# Minibinder design against a Sandaracinus amylolyticus thioesterase domain protein

The target is the 4-hydroxybenzoyl-CoA thioesterase domain protein from Sandaracinus amylolyticus.

Target sequence: MDGAGGARMSGVDRGLREKPPDDAVIVDLEVPFHDVDPLLVAWHGHYYKYFEIARQALQRRHRVDAPDLVSLGFHWYVIETRSRHVSPLRYGEPFSVKAWFCERDPRIGIAYEVVSKKTGKRAARGVTVLVTTRPDGEMLLETPREILERISPS

Starting binder: MRALAMVIRPHKPDDPFDADVVARPVEVTEEEIEALLKEYAAKGYAAVFIDEDGKIYTNQKYLQQ

Co-folded model of the target and the binder:
């Protein structure tokens, strides 16, 4: 039995561990030729690109893509991406990236799960942390209602 | 210039892929990148900077010492 008020995980820690929700965005990808090291393994740094592809799909689904945010009077700045790498993906290996919001206020957290479609094993987990700013660069202390309404669970 | 700074922290010496990565956007010069890469290497950390053009700067050559 979990005690109420036990250890609270940060939004990043929760995003790296929580089960993807049923409504997560899913993108299907394949490890490209240019992403592999001499052992034909996708190198850690390229996972950032895989996360960004899934993030774009998530943000478009929720109408919070860059043009949408600008029209609302806001910007999102990525301040950090964290990842936990578990097993490698090899050249040509098909994989999926799931993306979902793991934190919505006072800042934005987007979590990812990378799974090999060949083996079914989790390759990596990730979290992108974004802050909301006004066009002049003023960082907001909470997420604006206009954004919250778009990213709330259905 | 704007770049993505990545620090790669392996969990096990015999499985370099099993790792945590922290990546952050930074504003740096090439001289600052080289200094940071050497500093991370001295601490035993693999580090990478990726600029807006996609060029990759690594400290692999310094980790071999």
């Amino acid at each position: 039995m979990d005690g109420a008020g036990g250890a609270r995980m940060s939004g990043v820690d929760r995003g790296l561990r929580e089960k993807p929700p049923d409504d997560a965005v899913i993108v299907d990808l394949e490890v490209p030729f240019h992403d592999v090291d001499p052992l034909l393994v996708a190198w850690h740094g390229h996972y950032y690109k895989y996360f960004e592809i899934a993030r774009q799909a998530l943000q478009r689904r929720h109408r919070v893509d860059a043009p949408d945010l600008v029209s609302l009077g806001f910007h999102w700045y990525v301040i950090e991406t964290r990842s936990r790498h578990v097993s490698p993906l090899r050249y040509g290996e098909p994989f999926s990236v799931k993306a979902w919001f793991c934190e919505r206020d006072p800042r934005i957290g987007i979590a990812y799960e990378v799974v090999s479609k060949k083996t079914g094993k989790r390759a990596a987990r990730g979290v992108t942390v974004l802050v909301t700013t006004r066009p002049d660069g003023e960082m907001l202390l909470e997420t604006p209602r206009e954004i919250l309404e778009r990213i709330s669970p259905s | 210039m704007r770049a993505l700074a990545m620090v790669i922290r392996p969990h096990k010496p015999d499985d370099p892929f099993d790792a945590d990565v922290v990546a952050r956007p930074v504003e740096v010069t090439e001289e600052e990148i080289e200094a940071l890469l050497k500093e991370y290497a001295a601490k035993g950390y693999a580090a990478v900077f990726i600029d807006e053009d996609g060029k990759i700067y690594t400290n692999q050559k310094y980790l071999q010492q």

All structures and outcomes below are computed predictions, unverified by experiment.

1. The M6T, V21K variant is thought to leave the binder far less able to bind the target. In the starting design, the binder's Met6 rests on the target's Gly45 and Tyr48, while its Val21 lies against the target's His44 and His85 and pairs backbones with Ser83. The variant has no reliable pose. Shortening one nonpolar side chain and charging the other probably disrupts this packing. The starting design remains the running best.

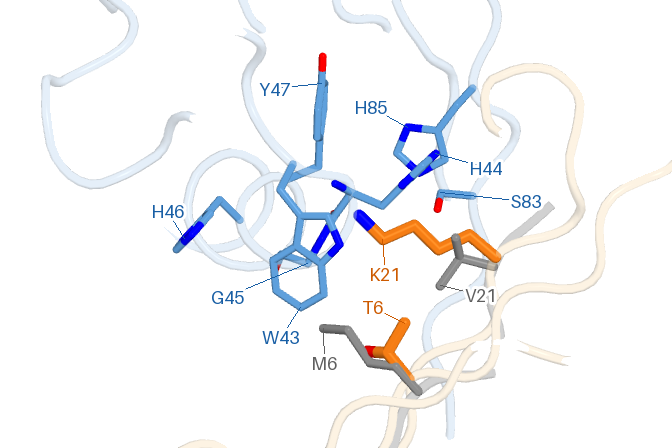
V21K and M6T overlaid on the earlier pose near the target's His44, Gly45 and His85, with old side chains gray, new ones orange and target residues blue. Only one of the repeated predictions is pictured each time, with dashes for its possible hydrogen bonds; some don't hold up in repeat predictions, and the text doesn't count them.

2. The binder is changed by F17Y and D20W, and what follows is a predicted enhancement of binding. In a binder loop, Phe17 packs among the target's Val41, His44, Tyr47 and residues 85 to 88. Tyr17 packs less widely, but its hydroxyl allows a hydrogen bond to the target's Asp37. On the binder's second strand, Trp20 replaces a salt bridge to the target's Arg84 with packing, a common arrangement for tryptophan and arginine. The binder's His11 loses its hydrogen bond to Arg84. Either swap could supply the gain, and both enter the running best.

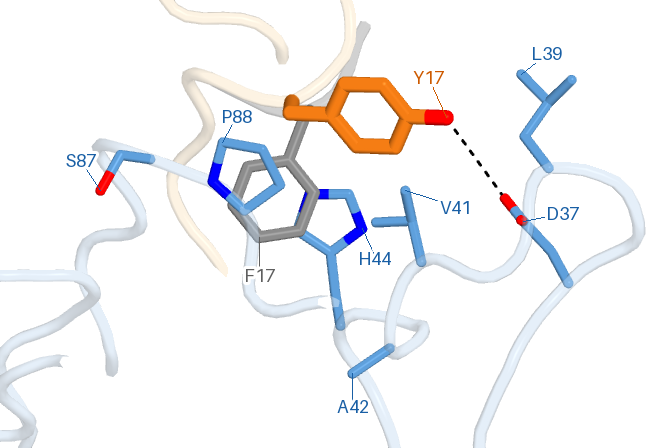
F17Y beside the target's Asp37, Val41 and His44.

3. The model suggests that Y17F with A19P leaves affinity far lower than before. No dependable pose emerges. The binder's Ala19 pairs its backbone with the target's His85, and proline, which lacks an amide hydrogen, is ill suited to such pairing. That is a plausible cause, though position 17 also gives up its hydroxyl. Neither swap is kept.

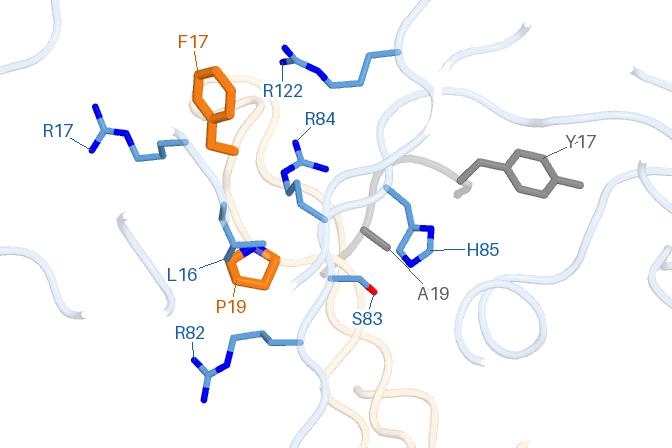
Y17F and A19P overlaid on the earlier pose near the target's Arg84 and His85.

4. According to the prediction, the combination of H11Q, E30P and I56K makes the binder much worse at holding the target. The model cannot place this variant with confidence. Of the three original residues, only His11 steadily touches the target, at Arg84. Glu30 belongs to the binder's helix, where a proline might disturb the fold. The running best stands.

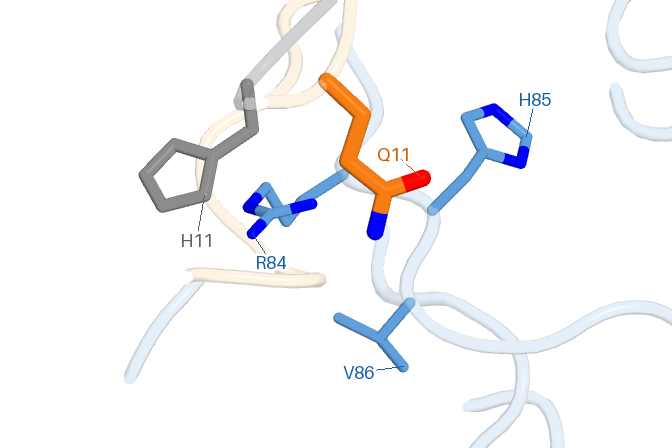
H11Q overlaid on the earlier pose near the target's Arg84, His85 and Val86.

5. The H11R, A19L variant is thought to be far less able to bind, and its position on the target is uncertain. Arg11 would put a positive charge where histidine lies against the target's Arg84. Leu19 would add bulk where the binder's backbone meets the target's His85. Repulsion or crowding could be responsible, and both swaps are dropped.

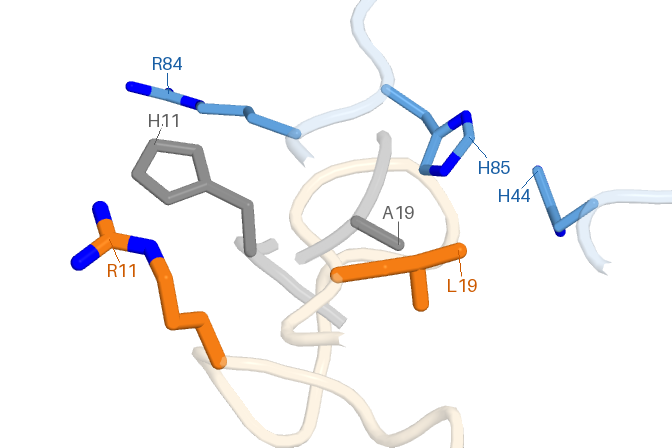
A19L and H11R with the target's His44, Arg84 and His85.

6. The binder receives L37K, Y45D and I56K, and the computed result is enhanced binding. Binder positions 37, in the helix, and 45, in a loop, make no lasting target contact before or after. Lys56, on the fourth strand, only grazes the target's Trp43. Elsewhere, the binder gains packing from Met6 to the target's Tyr48, Ala19 to His44 and Trp20 to Ser83. The swapped residues' own contacts do not explain the gain, which may be indirect. All three join the running best.

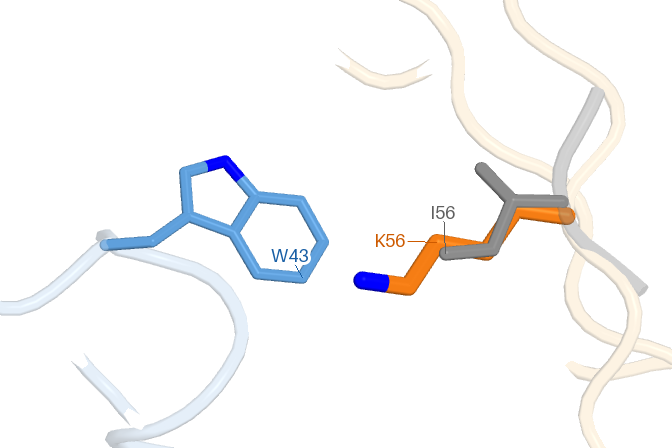
I56K beside the target's Trp43.

7. The model suggests that Y17F with V22E lowers affinity. Phe17 touches more of the target than the tyrosine does, adding His44, Tyr47, His85 and Ser87 to Val41 and Pro88. However, the binder's Val22 sits against the target's Glu80 and Arg82, and glutamate here brings a negative charge close to Glu80. Repulsion may contribute, as may the lost packing of the binder's Leu4 on the target's Tyr48. The variant is set aside.

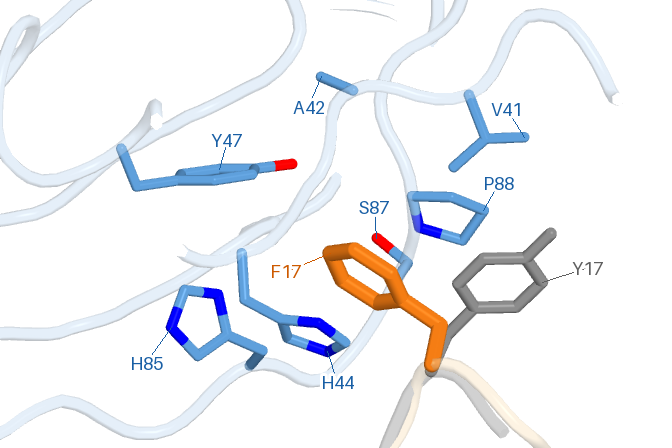
Y17F among the target's Val41, His44, Tyr47 and Pro88.

8. According to the prediction, W20D, V22E and P25W together make the binder much worse at holding the target. Asp20 forms a salt bridge with the target's Arg84, Glu22 forms one with Arg82, and Trp25 rests on Val78, which proline only brushes. The cost is Trp20's broad cover of the target's Leu16, Arg82, Ser83 and Arg84, along with Val22's packing on Glu80. Exposed salt bridges compete with water and may be a poor substitute. None of the swaps is kept.

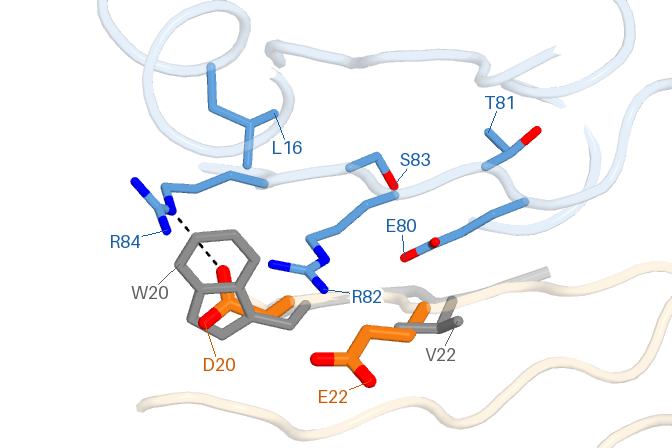
V22E and W20D facing the target's Glu80, Arg82 and Arg84.

9. The I50K, L63I variant is thought to leave the binder far less able to bind. Position 63 packs against the target's Trp43 as either leucine or isoleucine, and position 50 has no steady target contact in either form. The binder's Tyr17 even regains its hydrogen bond to the target's Asp37. The contacts do not account for the loss, though lysine on the binder's third strand might unsettle the fold. The running best is unchanged.

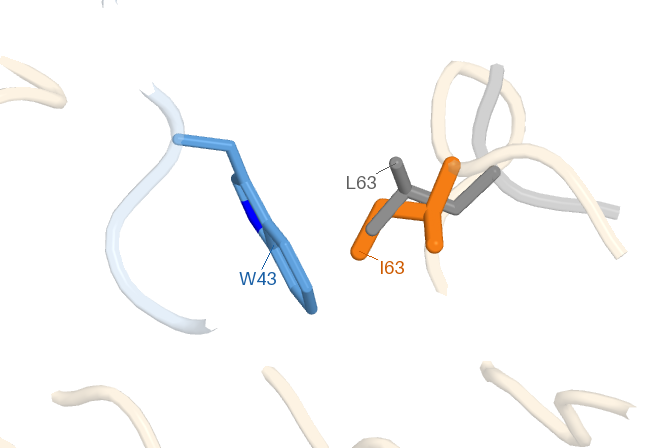
L63I beside the target's Trp43.

10. The binder is changed by W20D, A23S and D45Y, and a large impairment of binding is predicted. The variant finds no convincing pose. It loses the broad face of Trp20 and puts a polar hydroxyl at binder position 23, where alanine touches the target's Tyr48 and pairs backbones with Thr81. It also undoes a swap from variant 6. The effects cannot be separated, and all three are discarded.

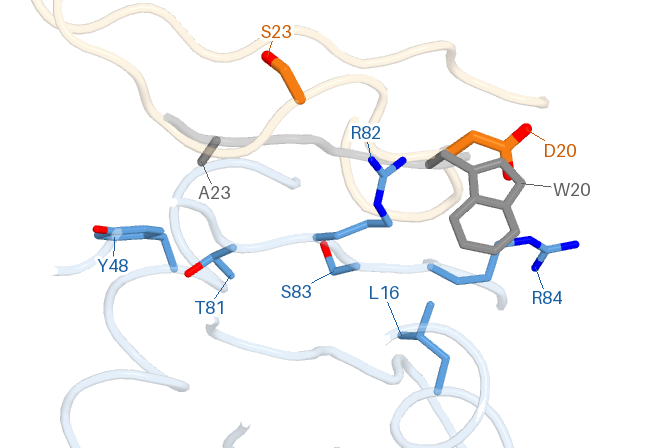
W20D and A23S overlaid on the earlier pose near the target's Tyr48, Thr81 and Arg84.

11. The model suggests that I8S with Y17F leaves affinity far lower. On the binder's first strand, Ile8 packs against the target's Trp43, whereas the small, polar serine only skims His44. Phe17 keeps the contact with the target's Val41 and the backbone hydrogen bond to His44, but loses Pro88. Reduced nonpolar packing is a likely cause, despite new contacts from the binder's Val21 and Lys56. Neither swap is carried forward.

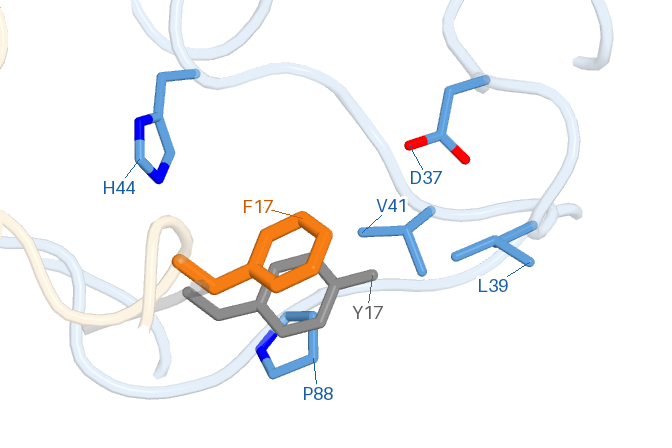
Y17F near the target's Asp37, Val41, His44 and Pro88.

12. According to the prediction, V7I with H11Q makes the binder better at holding the target. Position 7, on the first strand, has no steady target contact as either residue, and Gln11 touches the target's Arg84 more lightly than histidine does. The benefit may come from nearby adjustments: the binder's Tyr17 recovers its hydrogen bond to the target's Asp37, and Ala19 gains a backbone hydrogen bond to Arg84. Both swaps enter the running best. It now contains H11Q and I56K, which points to E30P as the likely problem in variant 4.

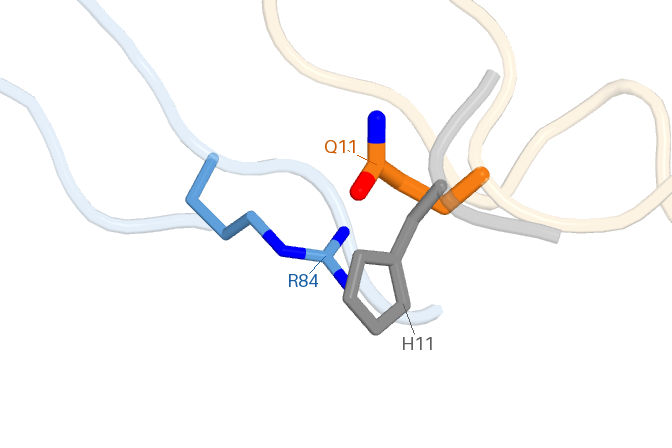
H11Q beside the target's Arg84.

13. The Y17M, D18Q, A19W variant is thought to be far less able to bind, and no trustworthy pose is found. Met17 lacks the hydroxyl that reaches the target's Asp37, and neutral Gln18 cannot keep aspartate's salt bridge to the target's Arg84. Trp19 puts a large ring where alanine fits against the target's His44. Any of these could dislodge this stretch of the binder, and none is kept.

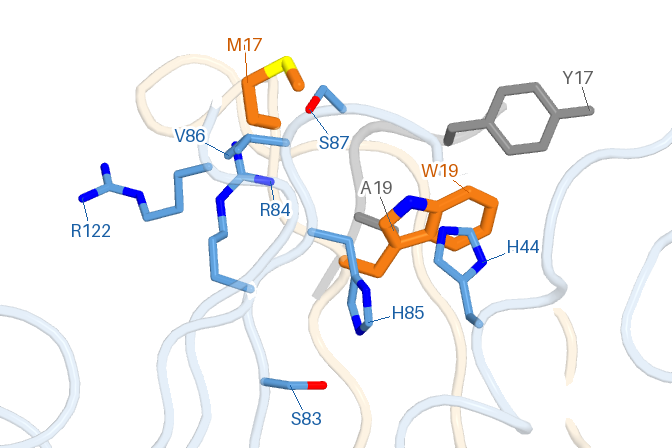
A19W and Y17M overlaid on the earlier pose near the target's His44, Arg84 and His85.

14. The binder takes L4F and W20D, and the modelled effect on binding is impairment. Phe4, on the first strand, packs against the target's Tyr48 as leucine does. Asp20 again trades packing across the target's Leu16 and residues 82 to 84 for a salt bridge to Arg84. That trade is the more visible change and the likelier cause. The running best stays.

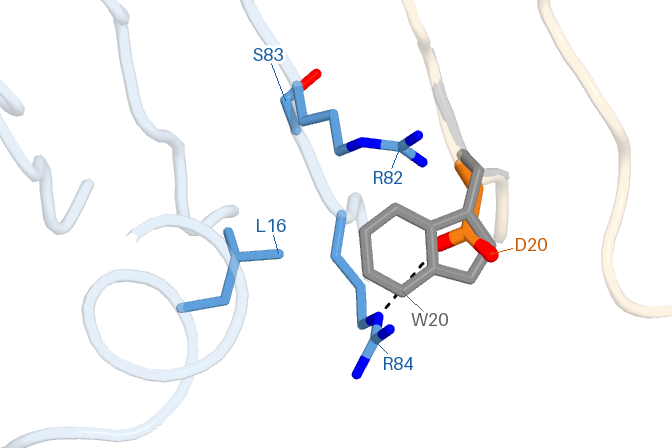
W20D with the target's Leu16, Arg82, Ser83 and Arg84.

15. The model suggests that L4F with Q11E leaves affinity lower than before. Glu11 packs against the target's Arg84 but forms no salt bridge, despite the opposite charges. Phe4 loses steady contact with the target's Tyr48, although the binder's Val21 now reaches that ring. The lost contact or the unpaired charge may explain the decline. Both swaps are dropped.

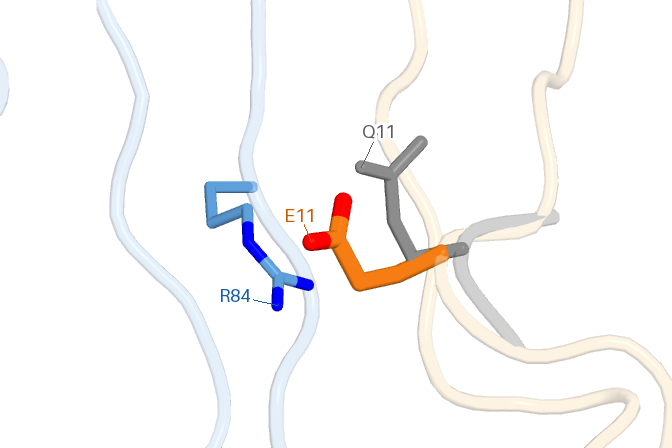
Q11E beside the target's Arg84.

16. According to the prediction, I8Q with W20L makes the binder much worse at holding the target. Gln8 hydrogen-bonds to the target's His44 but gives up isoleucine's packing on Trp43. Leu20 reaches only the target's Arg84, suggesting that nonpolar character alone does not replace tryptophan's breadth. The binder's Tyr17 switches its hydrogen bond from the target's Asp37 to Tyr47, and Ala19 loses its contacts with His44 and Arg84. The variant is not adopted.

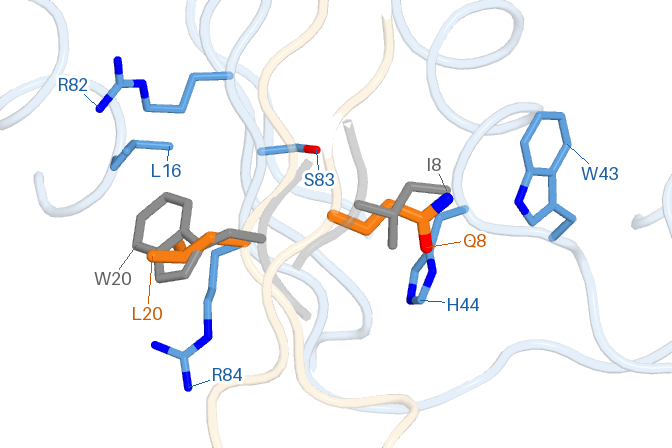
W20L and I8Q near the target's Trp43, His44 and Arg84.

17. The Y17F, W20D variant is thought to leave the binder less able to bind. Phe17 recovers its wide packing but cannot hydrogen-bond to the target's Asp37, and Asp20 offers a salt bridge to Arg84 in place of tryptophan's packing. This reverses variant 2 and supports that pair of swaps, without showing which matters more. Tyr17 and Trp20 stay in the running best.

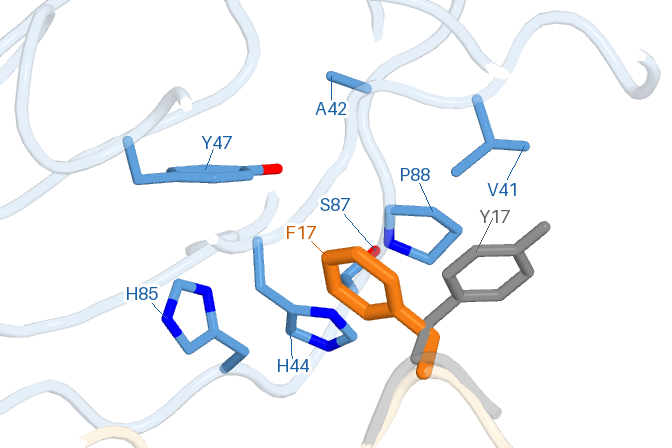
Y17F among the target's Val41, His44, Tyr47 and His85.

18. The binder is changed by L4F and P25W, and binding is expected to be impaired. Phe4 stays on the target's Tyr48. On the binder's second strand, Pro25 rests against the target's Ile79, but the larger tryptophan finds no stable contact. The binder's Trp20 also slips off the target's Arg82. These packing losses may be the cause, and neither swap is kept.

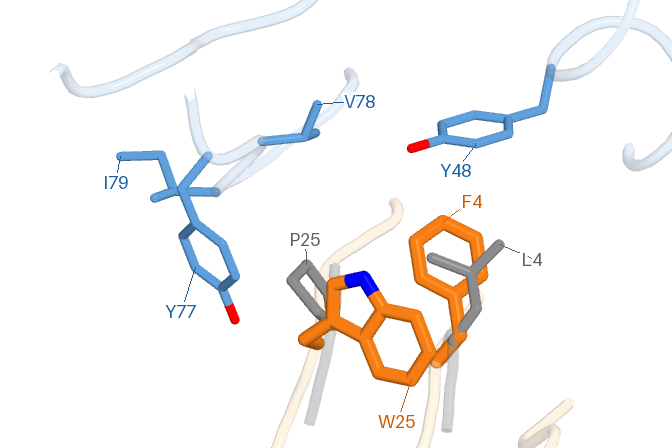
P25W and L4F near the target's Tyr48, Val78 and Ile79.

19. The model suggests that L4F, V22Y and A23V together lower affinity. Val23 preserves alanine's packing on the target's Tyr48 and its backbone pairing with Thr81. Tyr22 keeps the target's Arg82 but loses Glu80, Phe4 makes only glancing contact with Tyr48, and the binder's Tyr17 loses its hydrogen bond to Asp37. The added bulk seems to loosen the fit, and the running best stands.

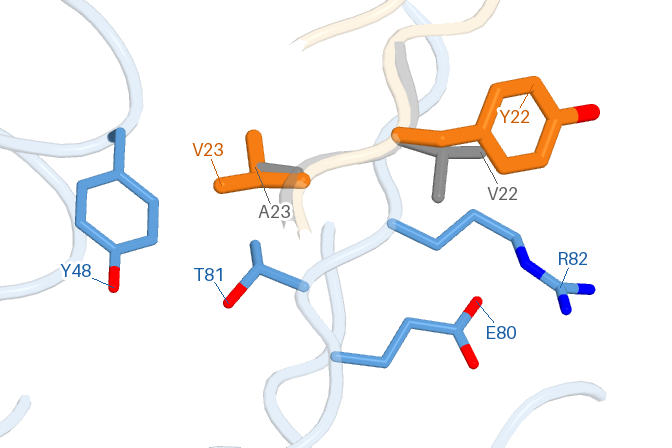
A23V and V22Y near the target's Tyr48, Glu80, Thr81 and Arg82.

The overall best is variant 12, which carries V7I, H11Q, F17Y, D20W, L37K, Y45D and I56K. It is predicted to bind far better than the starting design, with a confidently modelled interface.

Final binder: MRALAMIIRPQKPDDPYDAWVVARPVEVTEEEIEALKKEYAAKGDAAVFIDEDGKKYTNQKYLQQ

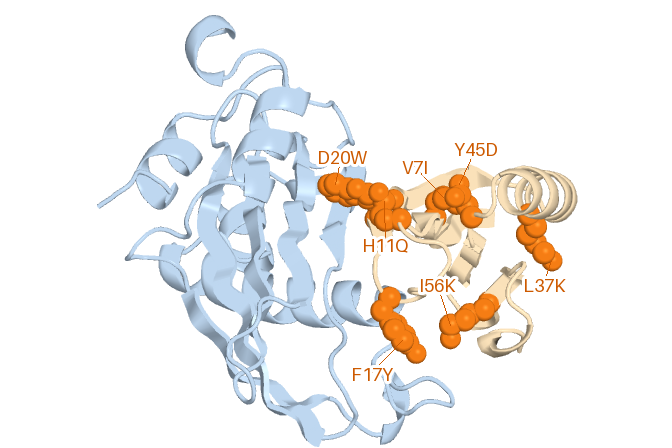
The final complex, with the target pale blue, the binder pale orange and side chains that differ from the start as orange spheres.

The predictions favor a binder that pairs with the target's strand, joining binder Ala19, Val21 and Ala23 through their backbones to the target's His85, Ser83 and Thr81. These positions suit small nonpolar side chains. Binder Val22 and Pro25 extend the packing to the target's Glu80, Arg82 and Ile79.

Around the target's Arg84, the model prefers a broad tryptophan at binder position 20, with Asp18 supplying the salt bridge and a neutral glutamine at 11. Tyrosine at 17 reaches the target's Asp37 while packing on Val41 and Pro88. The target's Trp43, His44, Gly45 and Tyr48 favor nonpolar partners, provided by binder Leu4, Met6, Ile8, Val48 and Leu63.

The predictions argue against polar residues at binder positions 6, 8 and 21, proline or bulk at 19, glutamate at 22, smaller side chains at 20, and aromatic rings at 4 and 25. They also advise caution with proline in the helix and lysine at 50. Every variant combines swaps, so each preference is an inference.